Substitutions in a minibinder for a Saprospiraceae transcriptional repressor

The target is a transcriptional repressor from a Saprospiraceae bacterium.

Target sequence: MSTSTNILKKHSLRITPFRLDVIDIFIKAGHAMSSAELEVMLEKPDRITLYRTLKSFEDKGVIHRAIDGTLTQKYALCAPHCDEHHHHDEHVHFHCQLCENTFCLEGVYVPKVTLPTGFKINQTDMIVNGICEKCGNRP

Starting binder: SSKLREIIERLVDYLEEKYGSKVKHERMDILFEVIDEYTGSDPDDDEIDFDGLDDEDAFKKLLDKFLKKLEKKFGSDDVEEFKKYVESLMKEFQ

This is the structural model for those sequences.
């Protein structure tokens, strides 16, 4: 079975050609994708179907919203341990200032913070701006 | 089928034109939640069957529910311009 098929099965989602296409685009890109970028890659899909797919994937833990400090909403594949109730990818979202891509850097440590009494953490996001590997290696 | 789908597509177009990406997606989430609730659609199905949902009364109820959820989440002042657009759509179909 393909990686995209395994992802849908793991998250208890019905397997359809459209869902496989969307996941395959995320896998091939290797970075977060906006809905506009997905529309280009899918070559003018039914937008109602696309937006419903993104919502279903987020609700089931296939994708998450990548927080990168820009005004563009981007989505990224969750790590394999994510599910519909536990979007617990406390990881670095790296925004490249040259190509504008946003990467979810798994395995990079996110510092633990101590909050004043009475404050509760729901989610921690770490945003790093810089130059990605591809852009930094460009001659 | 075509009337409700057309209205949804016009709402999507409006949201894409009027709002930045993040604000747009927050409202899209609510829109498609309302559509799924209204149509009885399984969220696990790729497509929505709009056939048989083309009556004017059903359309108005969907839009009223959408606006009510927007006002509850974002407050009346935040959604006022969008509310005017939805009202113009409702008049177009009366």
């Amino acid at each position: 079975m393909s990686t995209s098929t395994n992802i849908l099965k793991k998250h208890s989602l019905r397997i359809t050609p459209f869902r496989l296409d969307v996941i395959d685009i995320f896998i091939k890109a290797g970075h977060a994708m906006s809905s506009a970028e997905l529309e280009v890659m899918l070559e003018k899909p039914d937008r109602i179907t696309l937006y419903r797919t993104l919502k279903s994937f987020e609700d089931k833990g296939v994708i998450h919203r990548a927080i990168d400090g820009t005004l563009t909403q981007k989505y990224a594949l969750c790590a394999p341990h994510c599910d519909e109730h536990h979007h617990h990818d406390e990881h670095v979202h790296f925004h490249c200032q040259l190509c504008e891509n946003t990467f979810c850097l798994e395995g990079v440590y996110v510092p633990k913070v101590t909050l004043p009494t009475g404050f509760k953490i729901n989610q921690t996001d770490m945003i790093v701006n810089g130059i990605c590997e591809k852009c930094g290696n460009r001659p | 089928s075509s009337k409700l789908r057309e209205i949804i597509e016009r709402l999507v177009d409006y949201l894409e034109e009027k709002y930045g990406s993040k604000v747009k997606h927050e409202r899209m989430d609510i829109l498609f939640e309302v559509i799924d609730e209204y149509t009885g659609s399984d969220p696990d199905d790729d497509e929505i069957d709009f056939d048989g949902l083309d009556d004017e009364d059903a359309f108005k109820k969907l839009l009223d529910k959408f606006l009510k959820k927007l006002e509850k989440k974002f407050g009346s002042d935040d959604v006022e311009e969008f509310k005017k657009y939805v009202e113009s759509l409702m008049k177009e179909f009366q």

All structures and binding effects here come from computation, not experiment.

Step 1. The binder receives V12I and D46G. V12 rests against target Y51, while D46 forms a salt bridge with target R19 and hydrogen bonds with T16 and R52. The short version: worse predicted binding, so the starting design stays. Both new residues only graze the target, and binder E16 loses its bonds to target R47 and Y51. Glycine has no charge to offer R19, which may contribute.

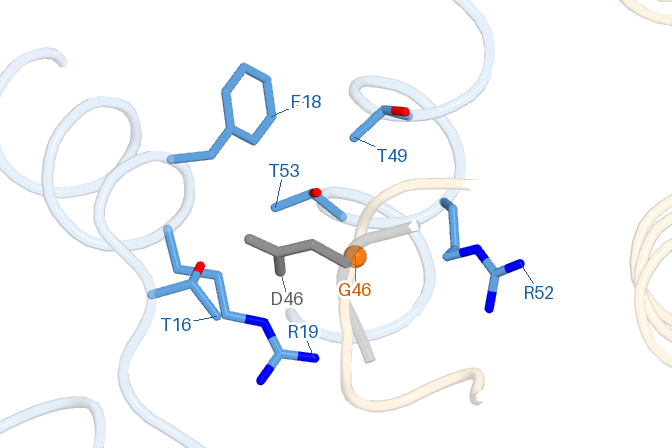
D46G near target T16, R19 and R52, with the old side chain gray, the new one orange and target residues blue. The close-ups each come from a single predicted structure, whose polar contacts are dashed; a bond that most other predictions lack is treated as absent in the text.

Step 2. S21Q and D46T replace a helix 2 serine touching target T72 and Q73, and the loop aspartate paired with target R19. Following these substitutions, predicted binding is reduced, and neither is kept. The binder shifts position, Q21 makes only glancing contact, and T46 manages just a backbone hydrogen bond to target T49. The missing R19 salt bridge is again a plausible cost.

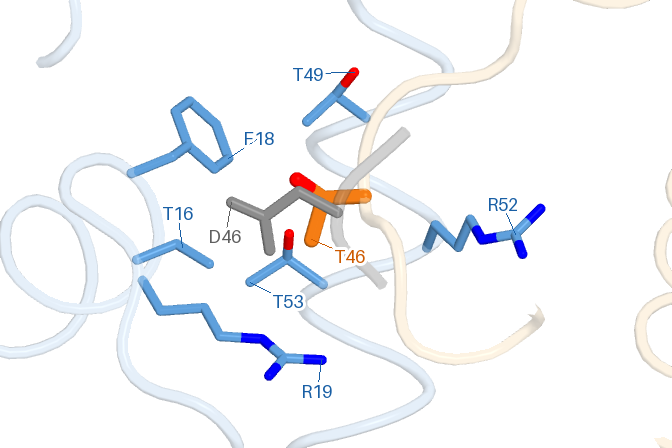
D46T with target T16, R19, T49 and R52.

Step 3. Next come E16Y and F32R. Binder E16 pairs with target R47 and hydrogen-bonds to Y51; F32 lies against target I48, Y51 and R52. The pair weakens predicted affinity and is dropped. Y16 touches R47 without a salt bridge, and binder R5, I8 and R32 all lack contact with target I48. Putting a positive charge beside target R52, in place of a hydrophobic ring, probably hurts too.

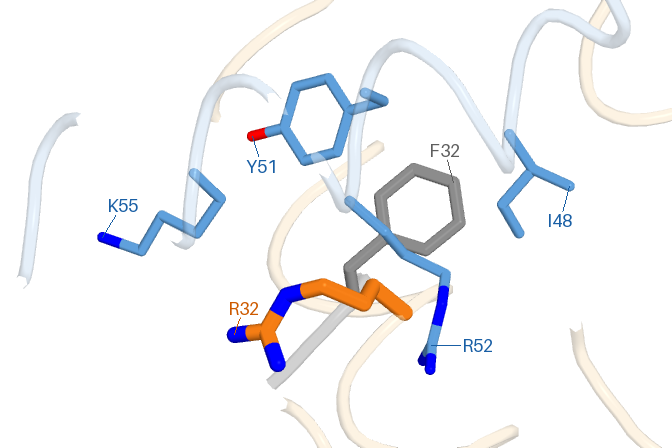
F32R among target I48, Y51, R52 and K55.

Step 4. V12I is now combined with G20P. Binder V12 touches target Y51, and G20, in the loop before helix 2, has no lasting contact. This variant is predicted to bind better, and becomes the best design so far. I12 reaches target R47 as well as Y51, P20 brushes target L71, and binder K22 gains a backbone hydrogen bond with L71. Proline may steady the loop, though neither substitution is tested alone.

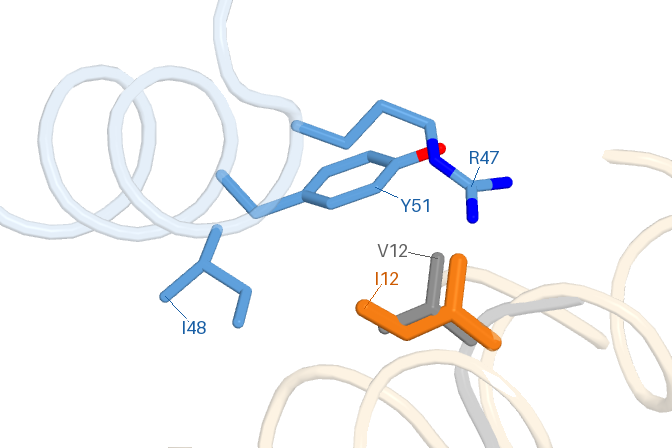
V12I beside target R47, I48 and Y51.

Step 5. S21T and D46Y alter the binder's contacts with target T72 and Q73 and, at position 46, with T16, R19 and R52. The model says they greatly weaken the interface, so both are discarded. Y46 lies against target T16 and F18 without the aspartate's polar bonds. T21 moves to target L71, and binder K22 loses its hydrogen bonds to T70 and L71. Disturbing both sites may explain the large drop.

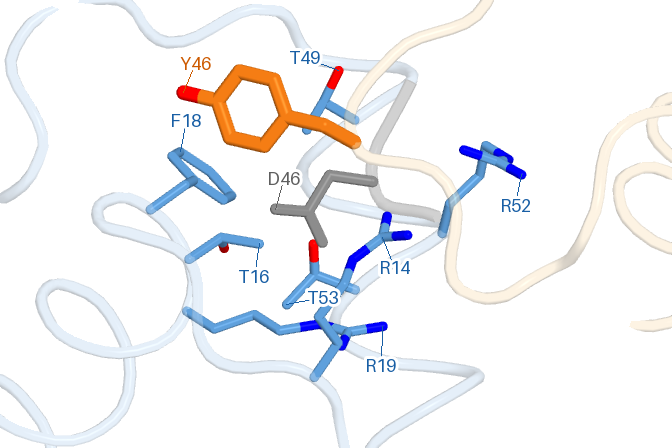
D46Y with target T16, F18, R19 and R52.

Step 6. D36E and I48V change binder residues that both meet target R52, the first through a salt bridge and the second through packing. This form is predicted to grip less tightly and is set aside. Both contacts survive, so the local picture explains little. Farther away, binder K22 loses its bonds to target T70 and L71, and I12 leaves target R47.

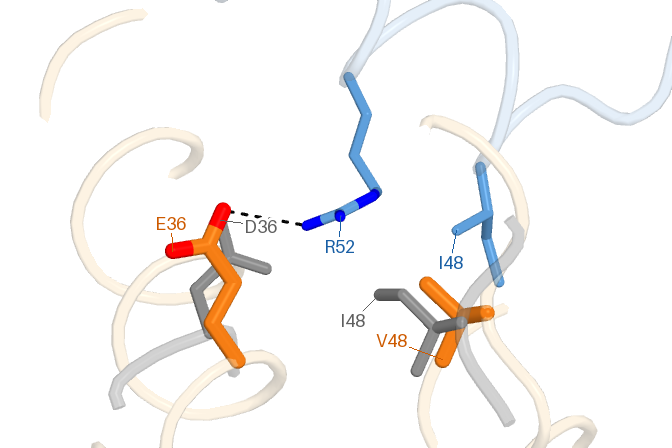
I48V and D36E near target I48 and R52.

Step 7. K24L and D29F both fall in helix 2, where K24 hydrogen-bonds to target Y51 and D29 pairs with target R65. The short version: better predicted binding, and both are carried forward. L24 only skims Y51, but F29 settles against target L54 and K55. Covering leucine and the hydrocarbon stem of lysine may be worth more than an exposed salt bridge.

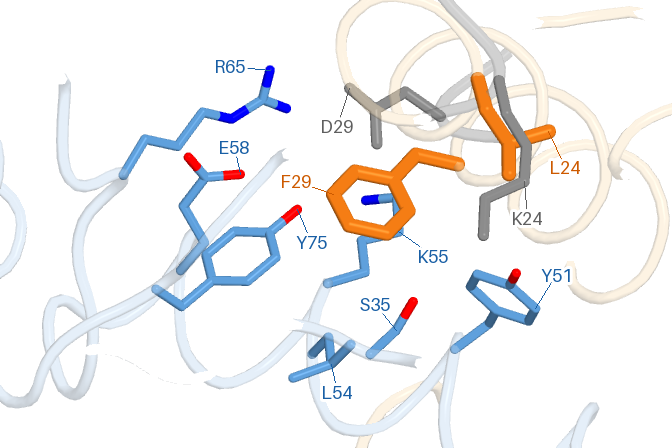
D29F and K24L with target Y51, L54, K55 and R65.

Step 8. I8W accompanies D46Y. Binder I8 rests on target I48, while D46 bonds to target T16, R19, T49 and R52. After the change, modelled binding is reduced, and the step 7 design stays. W8 scarcely reaches target I48 despite its size, and Y46 contacts T16, F18 and T49 without the salt bridge. Nonpolar contact appears to be a poor substitute for this aspartate's bonds.

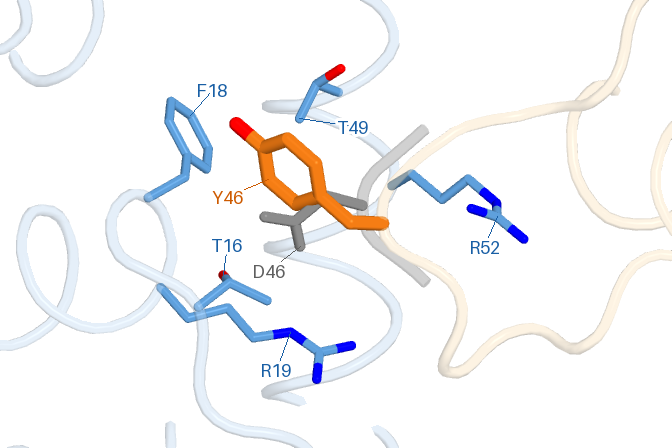
D46Y beside target T16, F18, R19 and T49.

Step 9. I12M and L24I exchange hydrophobic side chains. Binder I12 leans on target R47, and L24 lightly touches target Y51. The pair leaves predicted affinity about as it is and is not adopted. M12 spreads across target R47, I48 and Y51, while I24 remains peripheral. More contacts need not mean a gain, perhaps because flexible methionine costs more to hold still.

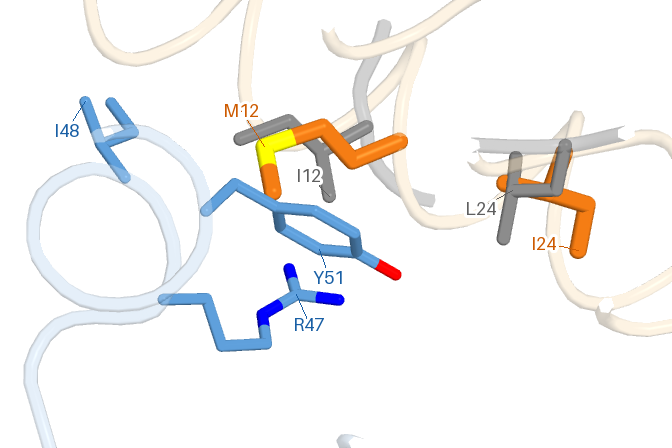
I12M and L24I near target R47, I48 and Y51.

Step 10. R5M and E9I remove charges from helix 1. Binder R5 pairs with target D46 and touches target I48; E9 sits near that same acidic D46 and makes a backbone hydrogen bond with target R47. The variant is expected to bind about equally, and is not kept. Both replacements make only faint contact. Losing an attraction and a repulsion together may cancel out.

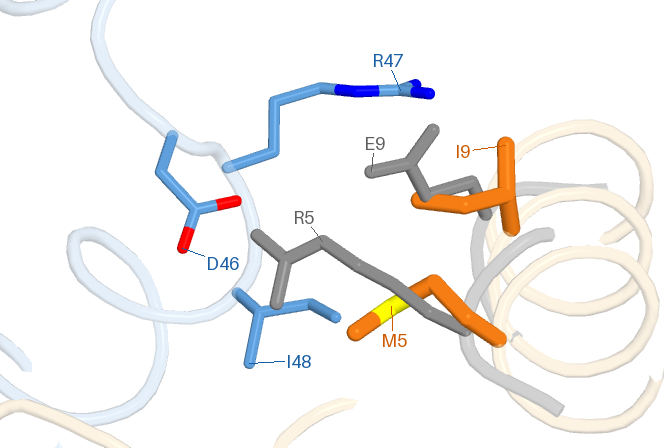
E9I and R5M facing target D46, R47 and I48.

Step 11. R5K and F29D change the binder's partner for target D46 and the ring lying on target L54 and K55. The model says the interface weakens, so both are dropped. K5 preserves the arginine's contacts, while D29 regains target R65 but leaves L54. Together with step 7, this suggests that phenylalanine suits position 29 better than aspartate.

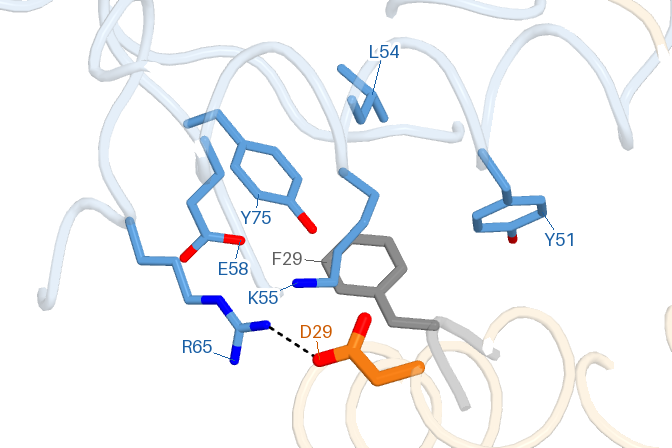
F29D with target L54, K55, E58 and R65.

Step 12. The substitutions are D13E and D44Y. Binder D13 pairs with target R47, and loop residue D44 bonds to target R14 and R19. This form is expected to grip about as tightly, and the best design so far stands. E13 retains its salt bridge. Y44 keeps the backbone hydrogen bond with R19 and reaches target S56 and K60, possibly offsetting its lost charge.

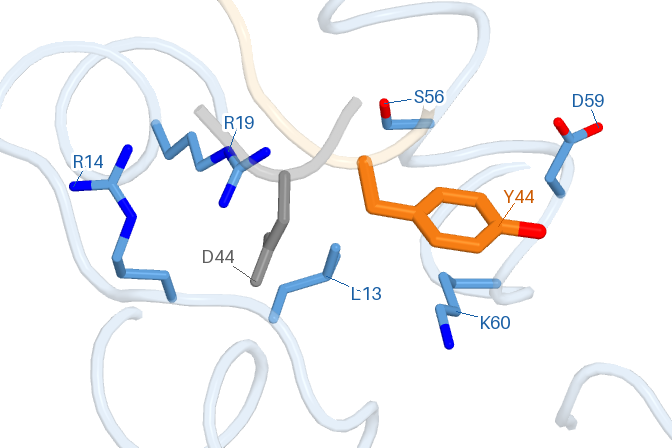
D44Y among target R14, R19, S56 and K60.

Step 13. F50D and E81D affect a binder loop residue that grazes target I48 and a helix 4 residue with no persistent contact. The short version: no real change is predicted, and neither is retained. Neither aspartate engages the target consistently, which fits positions contributing little to the interface.

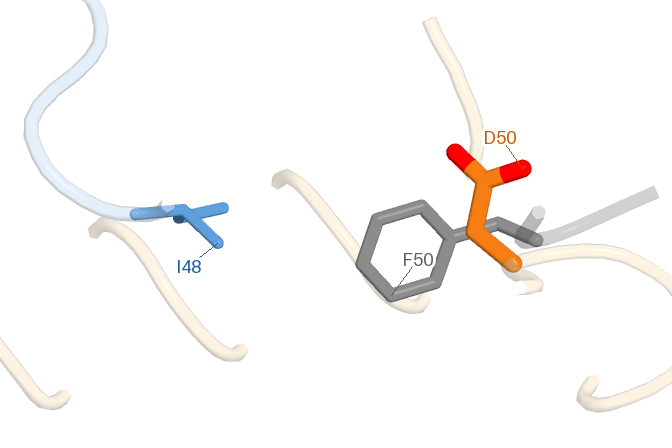
F50D near target I48.

Step 14. D44V comes with E47D. Binder D44 engages target R14 and R19, while E47 just brushes target R52. Following these substitutions, computed binding is essentially unaltered, so they are left behind. V44 touches target L13 and keeps backbone hydrogen bonds with R14 and R19; D47 stays marginal. Binder D42 also loses its salt bridge to R14, suggesting that this loop can spare some charge pairing.

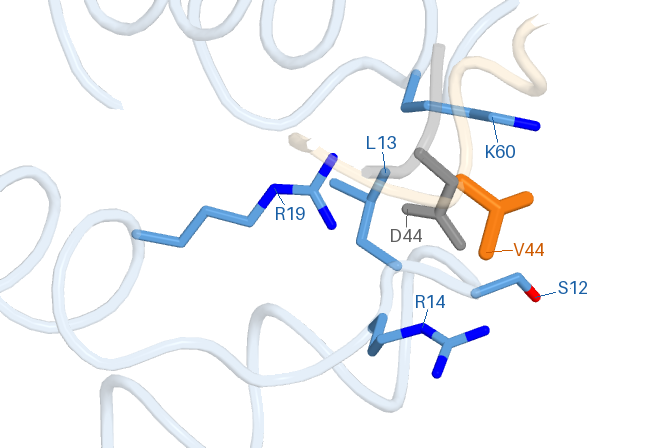
D44V with target L13, R14 and R19.

Step 15. E16V and E47I replace the binder glutamate bonded to target R47 and Y51, and the one at the edge of target R52. The pair lowers predicted affinity and is discarded. Both new side chains make minimal contact. As in step 3, the lost bonds of E16 are a likely cause, apparently outweighing any relief from its repulsion with target E39.

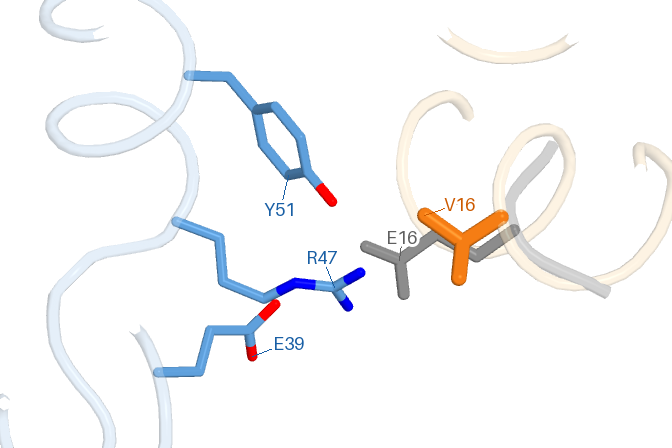
E16V beside target E39, R47 and Y51.

Step 16. D42N and D44L neutralize binder loop residues that form salt bridges with target R14 and R19, respectively. The variant is predicted to bind worse and is not kept. Both salt bridges vanish, although the two positions keep backbone hydrogen bonds to target R52 and R19, and L44 touches target K60. Since other replacements of D44 were tolerated, removing both charges may be too much for this arginine-rich surface.

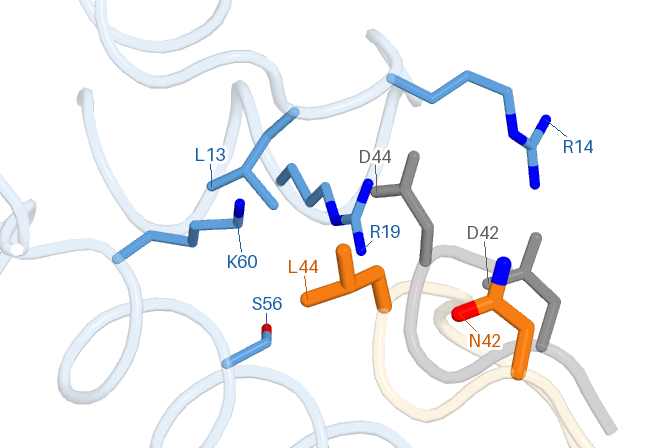
D44L and D42N near target R14, R19 and K60.

Step 17. H25M and E26D lie in helix 2. Binder H25 hydrogen-bonds to target S35 and Y75 and touches Y51 and Q73; E26 has no stable partner. The model says the pair strengthens the interface, and both are kept. M25 nestles among the same target residues without hydrogen bonds, and D26 pairs with target R65. Methionine may fit this partly aromatic site better, while D26 restores the pairing given up in step 7; their shares cannot be separated.

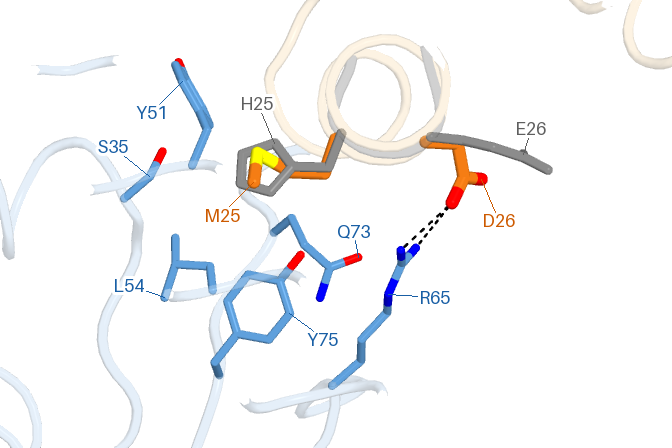
H25M and E26D with target S35, Y51, R65, Q73 and Y75.

The best design overall is that of step 17, carrying V12I, G20P, K24L, H25M, E26D and D29F. It is predicted to bind far better than the start, with a confidently modelled interface.

Final binder: SSKLREIIERLIDYLEEKYPSKVLMDRMFILFEVIDEYTGSDPDDDEIDFDGLDDEDAFKKLLDKFLKKLEKKFGSDDVEEFKKYVESLMKEFQ

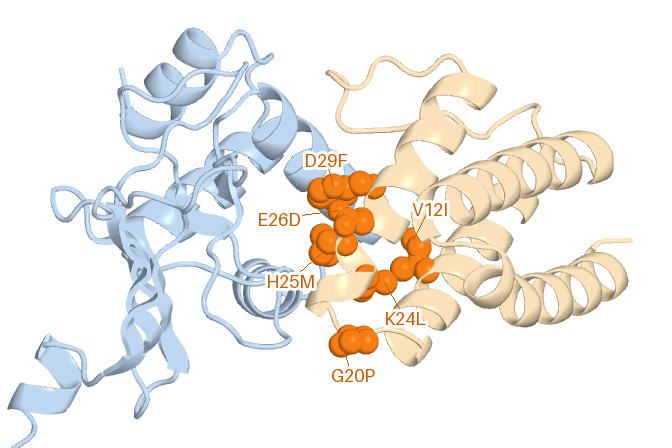
The final complex, with the target pale blue, the binder pale orange and side chains that differ from the start as orange spheres.

For this target, the predictions favor a hydrophobic binder face flanked by acidic residues. On that face, binder M25, M28 and F32 gather around target Y51, F29 covers target L54 and K55, and isoleucine or methionine at position 12 meets target R47. Binder P20 accompanies backbone bonding between K22 and target L71, a contact that several lower-ranked variants lose.

The favored acids face the target's arginines: binder D13 and E16 for R47, D26 for R65, D36 for R52, D42 and D45 for R14, and D46 for R19. Binder positions 44 and 50 appear more tolerant. Although all substitutions were tested in pairs, the predictions argue against replacing binder D46 or E16 with uncharged residues, putting charges at positions 29 or 32, or neutralizing D42 and D44 together.